User: The target is a PTS sugar transporter from Actinomycetes, possibly a single domain of it.

Target sequence: MRYRDETDPQRAARLHAKTREKDMATKAEKIVAGLGGIENIDEIEGCITRLRTEVHDASKVDEAALKAAGAHGVVKMGTAIQVVIGTDADPIAADIEDMM

Starting minibinder: PRPRRRYYDFFEEAYIDDPEEWEENASPGPYVKVKKFKSKREAREAFEREIEEAEEDEDGDYPIHVLKTKDGIWVLIVAFRPYSQ

In silico complex, binder last:
């Protein structure tokens, strides 16, 4: 009955562009907020499935905010903060580096 | 600089909902393999074996870590990112 309605190229292209734009910007910004703001981030590196960060003040790191932003887990070792975020880790890290 | 091999972590407090969705079978890479274990002991043994193999193969980065599902299944994630040439 509706064999091709689900793959309309016009609709799919618009959805992908809008979703990609909003997901990347919003998710990166939420992660930065959870890490205590951009000024709190000393270093950040993507590693396929996780973000490896160094922060200035670990007490500003809000683990609940990071999980709300999409983190599956957060590991704090002093000021070294690792965020298991999933397979979009590298693009997210690149977006955050551009803010720095 | 970041020369350390800090990509090998056995997490007991990191959780994952849909581990199969992380699997990527791209060749030659980057890829992500997902293995599941009922016991922590089996997951740890597999984790250590994957680290040994990754240390023998220095063609890229191997993020290797263990997570849990909320149902108590141990999930070994073995990722590979080849160095850019």
């Amino acid at each position: 009955m509706r064999y091709r309605d689900e793959t309309d190229p016009q609709r799919a292209a618009r959805l992908h562009a809008k979703t990609r734009e909003k997901d990347m910007a919003t998710k990166a910004e939420k992660i930065v907020a959870g890490l205590g703001g951009i000024e709190n981030i000393d270093e950040i590196e993507g590693c396929i499935t996780r973000l490896r960060t160094e922060v200035h003040d670990a007490s500003k790191v809000d683990e609940a905010a990071l999980k709300a932003a999409g983190a599956h887990g957060v590991v704090k070792m002093g000021t070294a903060i690792q965020v298991v975020i999933g397979t979009d880790a590298d693009p997210i890290a690149a977006d955050i580096e551009d803010m720095m | 600089p970041r020369p350390r091999r800090r990509y090998y972590d056995f997490f007991e407090e990191a959780y994952i909902d849909d581990p199969e969705e992380w699997e990527e079978n791209a060749s030659p890479g980057p890829y992500v393999k997902v293995k599941k274990f009922k016991s922590k002991r089996e997951a740890r043994e597999a984790f250590e074996r994957e680290i040994e193999e990754a240390e023998e193969d220095e063609d890229g980065d191997y993020p290797i870590h263990v997570l849990k599902t909320k149902d108590g299944i141990w999930v070994l994630i073995v990722a590979f990112r080849p160095y850019s040439q």

All structures and binding outcomes here come from computation rather than experiment.

What does the binder substitution P63V do?

Expert: Pro63, on the fourth strand, rests against target Cys47 and Ile48. The mutant ranks about the same, so proline stays. Valine retains only the Ile48 contact, while binder Arg5 gains a salt bridge to target Glu45, perhaps offsetting the losses.

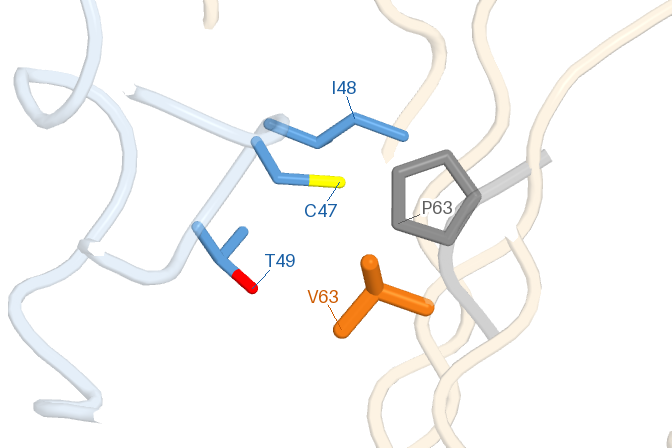
P63V beside target Cys47, Ile48 and Thr49, with the old side chain gray, the new one orange and target residues blue. The close-ups each come from a single predicted structure, whose polar contacts are dashed; the text goes by what most predictions agree on, which may be fewer bonds.

User: And A79P?

Expert: Ala79, on the fifth strand, touches target Ile48. The modelled interaction is essentially unchanged, and alanine stays. Proline meets Ile48 too, suggesting that either compact side chain fits.

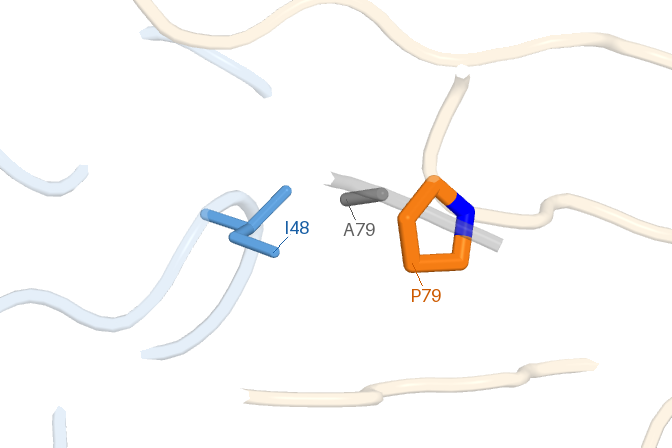
A79P beside target Ile48.

User: What about F11S with I16F?

Expert: Phe11, on the first strand, lies against target Val75 and Val84; Ile16, on the second, grazes target His72. The pair ranks worse, with no reliable pose. Serine may leave the hydrophobic valines uncovered, though either substitution could be responsible.

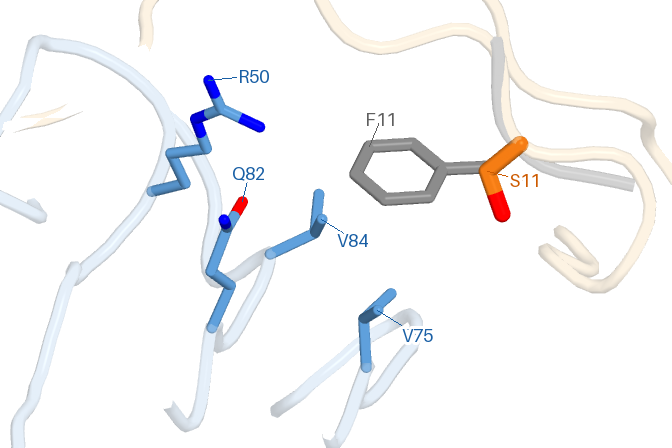
F11S laid onto the earlier pose, near target Arg50, Val75, Gln82 and Val84.

User: How does A79I fare?

Expert: It replaces the methyl group touching target Ile48, and the modelled interaction gets weaker. The binder cannot be placed with confidence. Since proline is tolerated, the larger, branched isoleucine probably lacks room.

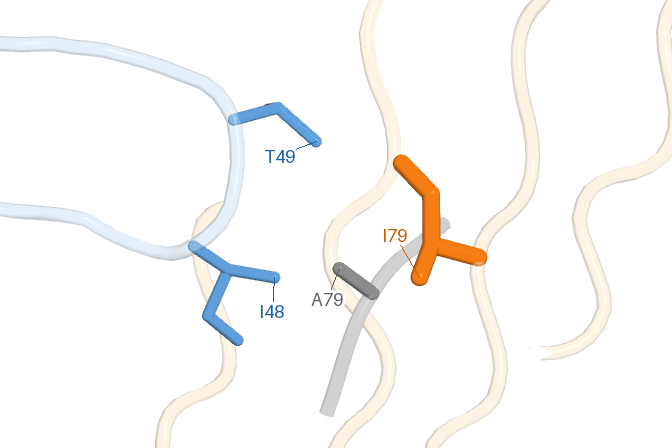
A79I beside target Ile48 and Thr49.

User: What happens with A14S?

Expert: Ala14, on the second strand, only brushes target His72 and Gly73. The ranking holds level, so alanine remains. Serine hydrogen-bonds to the His72 backbone, which may merely repay the cost of taking its hydroxyl out of water.

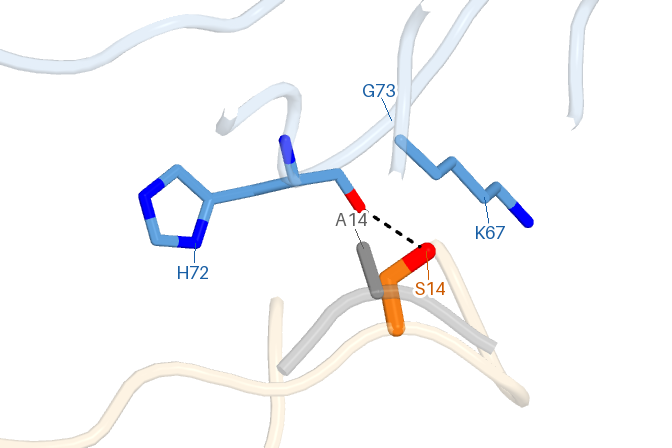
A14S near target Lys67, His72 and Gly73, with the old binder laid onto the new pose.

User: And W22N?

Expert: Trp22, on the first helix, spans target Thr49, His72, Val84 and Gly86. This mutant ranks worse and has no dependable pose. Small, polar asparagine is probably a poor cover for that patch.

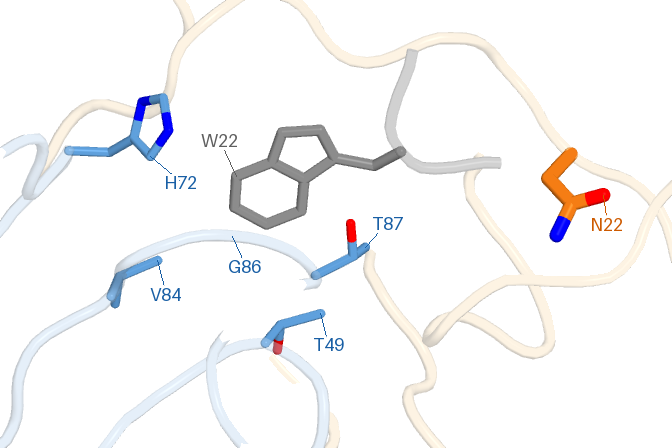
W22N laid onto the earlier pose, near target Thr49, His72, Val84 and Gly86.

User: What about Y7S plus W22Y?

Expert: Tyr7, on the first strand, hydrogen-bonds to target Glu45, touches Cys47 and Arg52, and bonds through its backbone to Arg50. Trp22 covers the patch around target His72. The modelled interaction weakens, leaving the pose uncertain. Serine probably cannot match tyrosine's reach, but the two effects cannot be separated.

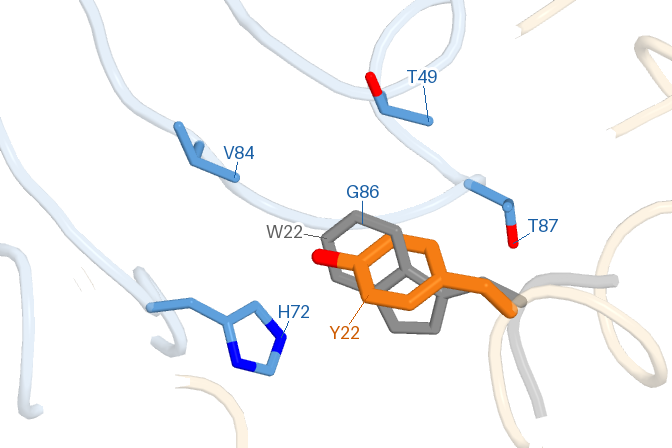
W22Y laid onto the earlier pose, near target Thr49, His72, Val84 and Gly86.

User: What does R2A do?

Expert: Arg2 sits in a loop without lasting target contact. The mutant ranks about level and is not kept. Alanine makes no steady contact either, so the position appears peripheral.

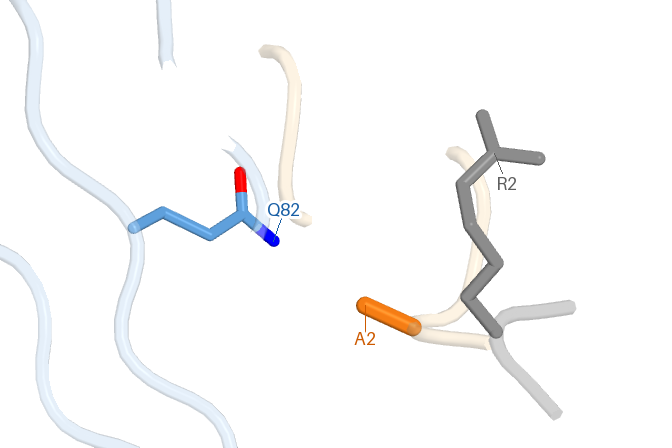
R2A with target Gln82, the old binder laid onto the new pose.

User: And R6I?

Expert: Arg6, on the first strand, skims target Arg50, Arg52, Met77 and Gln82. The modelled interaction hardly changes, and arginine stays. Isoleucine has no persistent contact, suggesting those glancing touches contribute little.

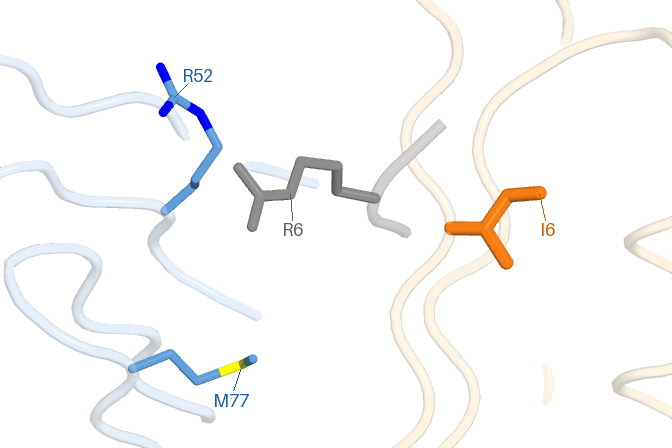
R6I with target Arg52 and Met77.

User: How about D9T with W22S?

Expert: Asp9, on the first strand, forms a salt bridge with target Arg50, while Trp22 lies on the target's His72 patch. The pair ranks worse, and no trustworthy pose emerges. Losing the charge pair, the nonpolar cover or both could explain it.

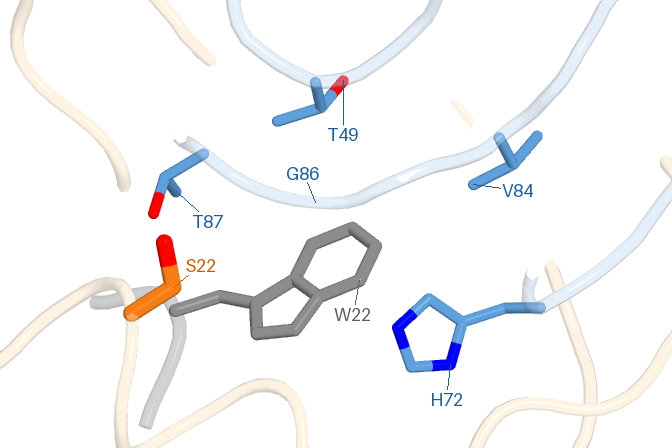
W22S laid onto the earlier pose, near target Thr49, His72, Val84 and Gly86.

User: What about P30I with P63D?

Expert: Loop residue Pro30 has no steady target contact; Pro63 touches target Cys47 and Ile48. This mutant ranks better and becomes the best design so far, carrying both substitutions forward. In a shifted pose, both new residues touch target Ile48. Asp63 also hydrogen-bonds to the backbone and side chain of target Thr49 and forms a salt bridge with Arg50. A carboxylate plausibly suits these donors and the neighboring positive charge, although Ile30 may contribute too.

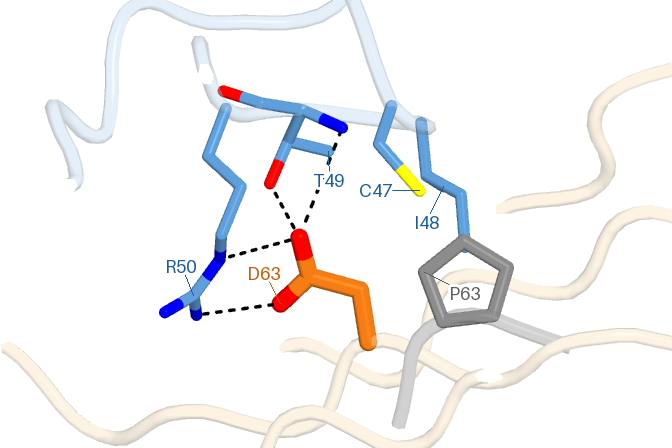
P63D beside target Cys47, Ile48, Thr49 and Arg50.

User: What does D63L do to that design?

Expert: Asp63 engages target Ile48, Thr49 and Arg50. With leucine, the modelled interaction gets weaker. It touches target Cys47, Ile48 and Thr49 but loses aspartate's hydrogen bonds and salt bridge, suggesting that nonpolar contact cannot replace them here.

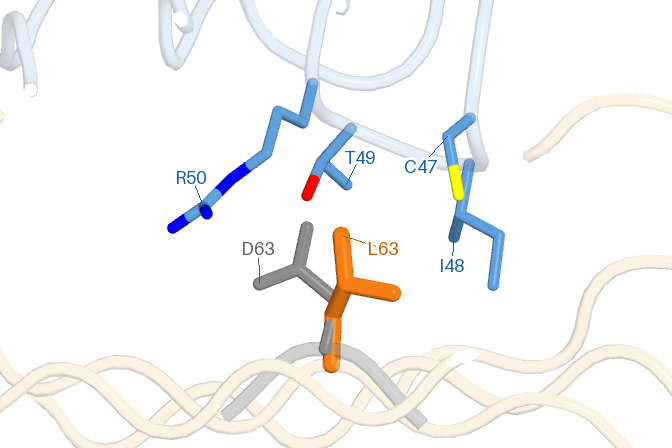
D63L beside target Cys47, Ile48, Thr49 and Arg50.

User: And P28V with D63W?

Expert: Pro28, in a loop, has no regular target partner, whereas Asp63 bonds to target Thr49 and Arg50. The mutant ranks worse, without a reliable pose. Trading the carboxylate for a bulky ring is the likelier cause, though Val28 cannot be excluded.

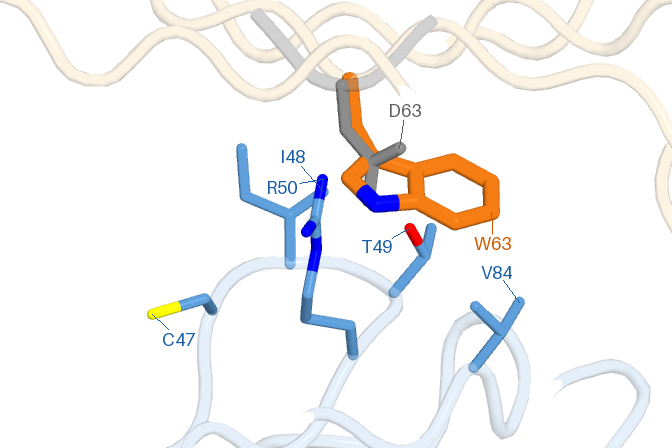
D63W among target Cys47, Ile48, Thr49, Arg50 and Val84.

User: How does Y31H with D63P fare?

Expert: Tyr31, on the third strand, makes no sustained target contact; Asp63 holds target Thr49 and Arg50. This pair ranks worse than the best design so far. His31 finds no steady partner, and Pro63 touches only target Ile48, again pointing to the lost polar bonds.

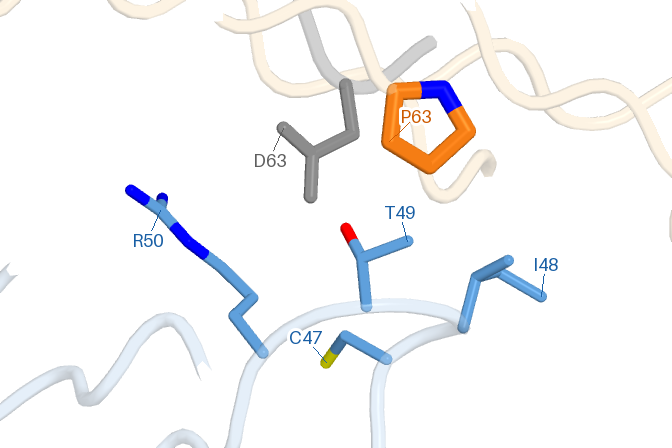
D63P beside target Cys47, Ile48, Thr49 and Arg50.

User: What about E24K and S27A?

Expert: Glu24, on the first helix, lacks a stable target contact, and loop residue Ser27 hydrogen-bonds to the backbone of target Thr87. The ranking barely moves, so neither substitution is kept. Lys24 is similarly unengaged and Ala27 just grazes Thr87, so that bond seems dispensable in this pose.

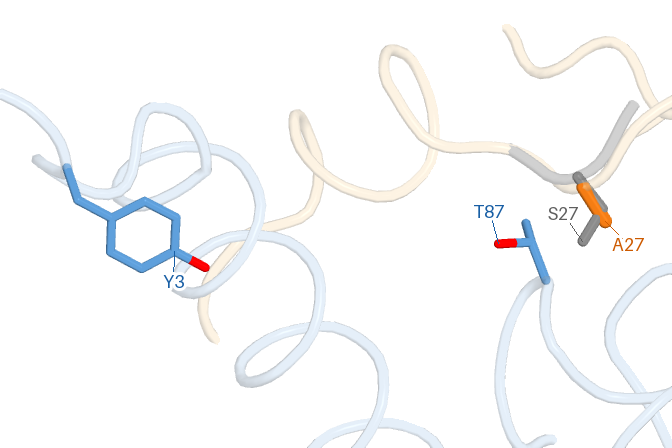
S27A with target Tyr3 and Thr87.

User: And A14V?

Expert: Ala14 lightly brushes target His72 and Gly73. The modelled interaction gets far stronger, making this the best design so far. Val14 settles against target Val75 and the pose shifts. Binder Tyr7 gains hydrogen bonds to target Glu45 and Arg50, and binder Asp9 adds a salt bridge to target Arg52. Since serine makes little difference here, added nonpolar bulk is the likely benefit, perhaps also seating the first strand better.

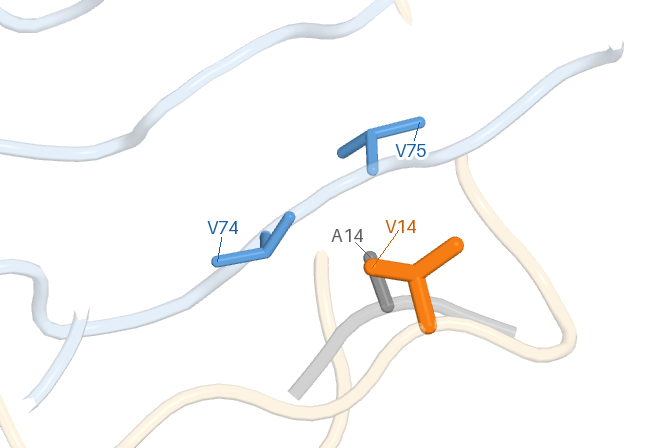
A14V near target Val74 and Val75, with the old binder laid onto the new pose.

User: What happens with D17Q plus S27L?

Expert: Both sit in loops. Asp17 rests on target His72 and bonds to it backbone to backbone; Ser27 now touches and hydrogen-bonds to target Thr87. The mutant ranks worse. Gln17 retains the His72 contacts, while Leu27 lies against target Thr87 and Asp88 but loses serine's side-chain hydrogen bonds. Given alanine's earlier tolerance, leucine may be too bulky, or those bonds may matter more in the shifted pose. Removing Asp17's charge could also contribute.

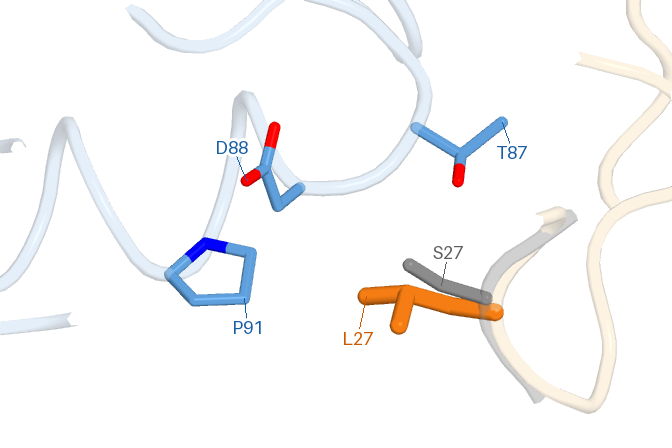
S27L beside target Thr87, Asp88 and Pro91.

User: How about D9S with H65F?

Expert: Asp9 forms salt bridges with target Arg50 and Arg52, and His65, on the fourth strand, touches and hydrogen-bonds to Arg50. The modelled interaction stays about as strong, and neither substitution carries forward. Ser9 hydrogen-bonds to Arg50, while Phe65 leans on target Arg50 and Val84. New nonpolar contact may balance the lost charge pairs.

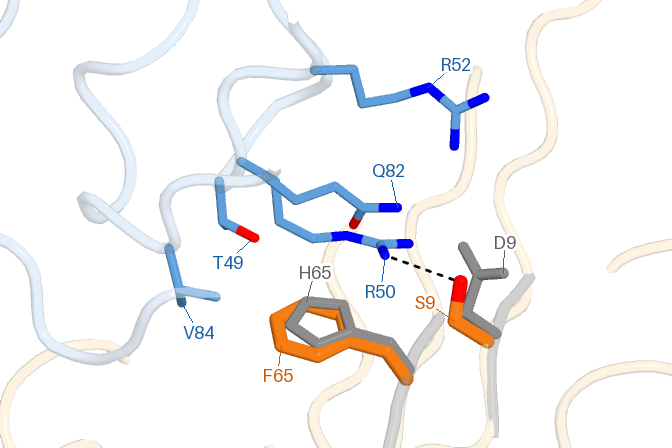
H65F and D9S among target Thr49, Arg50, Arg52, Gln82 and Val84.

User: And W22I?

Expert: Trp22 covers target Thr49, His72, Val84 and Gly86. The mutant ranks far better and becomes the best design so far. Ile22 touches only His72 and Gly86, but binder Asp17 gains a salt bridge to target Lys67, and the backbones of binder Asp17 and Asp18 gain hydrogen bonds to His72. A smaller side chain may let that loop settle while preserving hydrophobic contact that asparagine cannot offer.

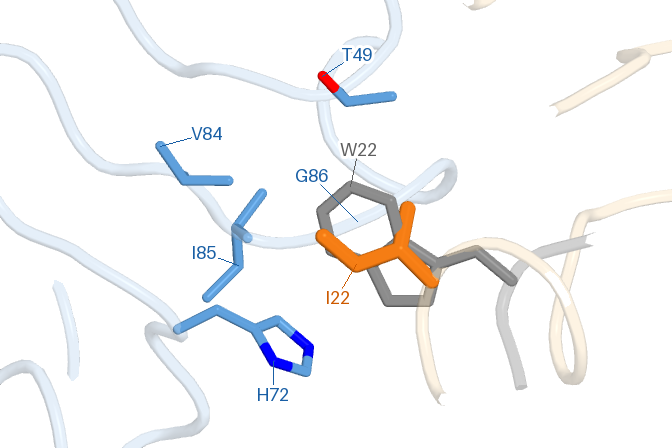
W22I beside target Thr49, His72, Val84, Ile85 and Gly86.

User: Which design is best overall?

Expert: The one carrying A14V, W22I, P30I and P63D, which ranks far better than the start.

Its sequence: PRPRRRYYDFFEEVYIDDPEEIEENASPGIYVKVKKFKSKREAREAFEREIEEAEEDEDGDYDIHVLKTKDGIWVLIVAFRPYSQ

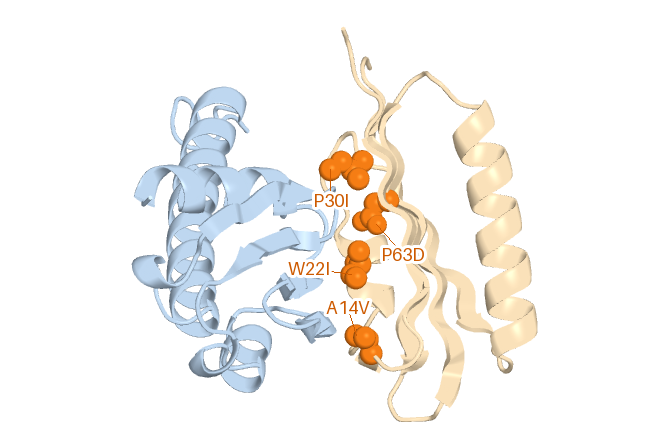
The whole final complex, with the target pale blue, the binder pale orange and side chains that differ from the start as orange spheres.

User: What does this target want from a binder?

Expert: The predictions favor aspartate at binder position 63, facing target Thr49 and Arg50, and medium-sized, branched hydrophobic residues at 14 and 22: valine against target Val75, and isoleucine against target His72 and Gly86.

Around these, the favored design keeps aromatic Tyr7 across target Glu45, Cys47 and Arg52, Phe11 on target Val75, and small, polar Ser27 by target Thr87 and Asp88. It also matches charges, with binder Asp9 and Asp17 meeting target Arg50 and Lys67, and binder Arg5 and Arg81 meeting target Asp90. No single substitution isolates these supporting contacts.

The predictions disfavor nonpolar replacements for Asp63, a small polar residue at 22, and isoleucine at 79, where compact side chains fit beside target Ile48. Serine at 7 or 11 and leucine at 27 also look unfavorable, though that evidence comes only from paired substitutions.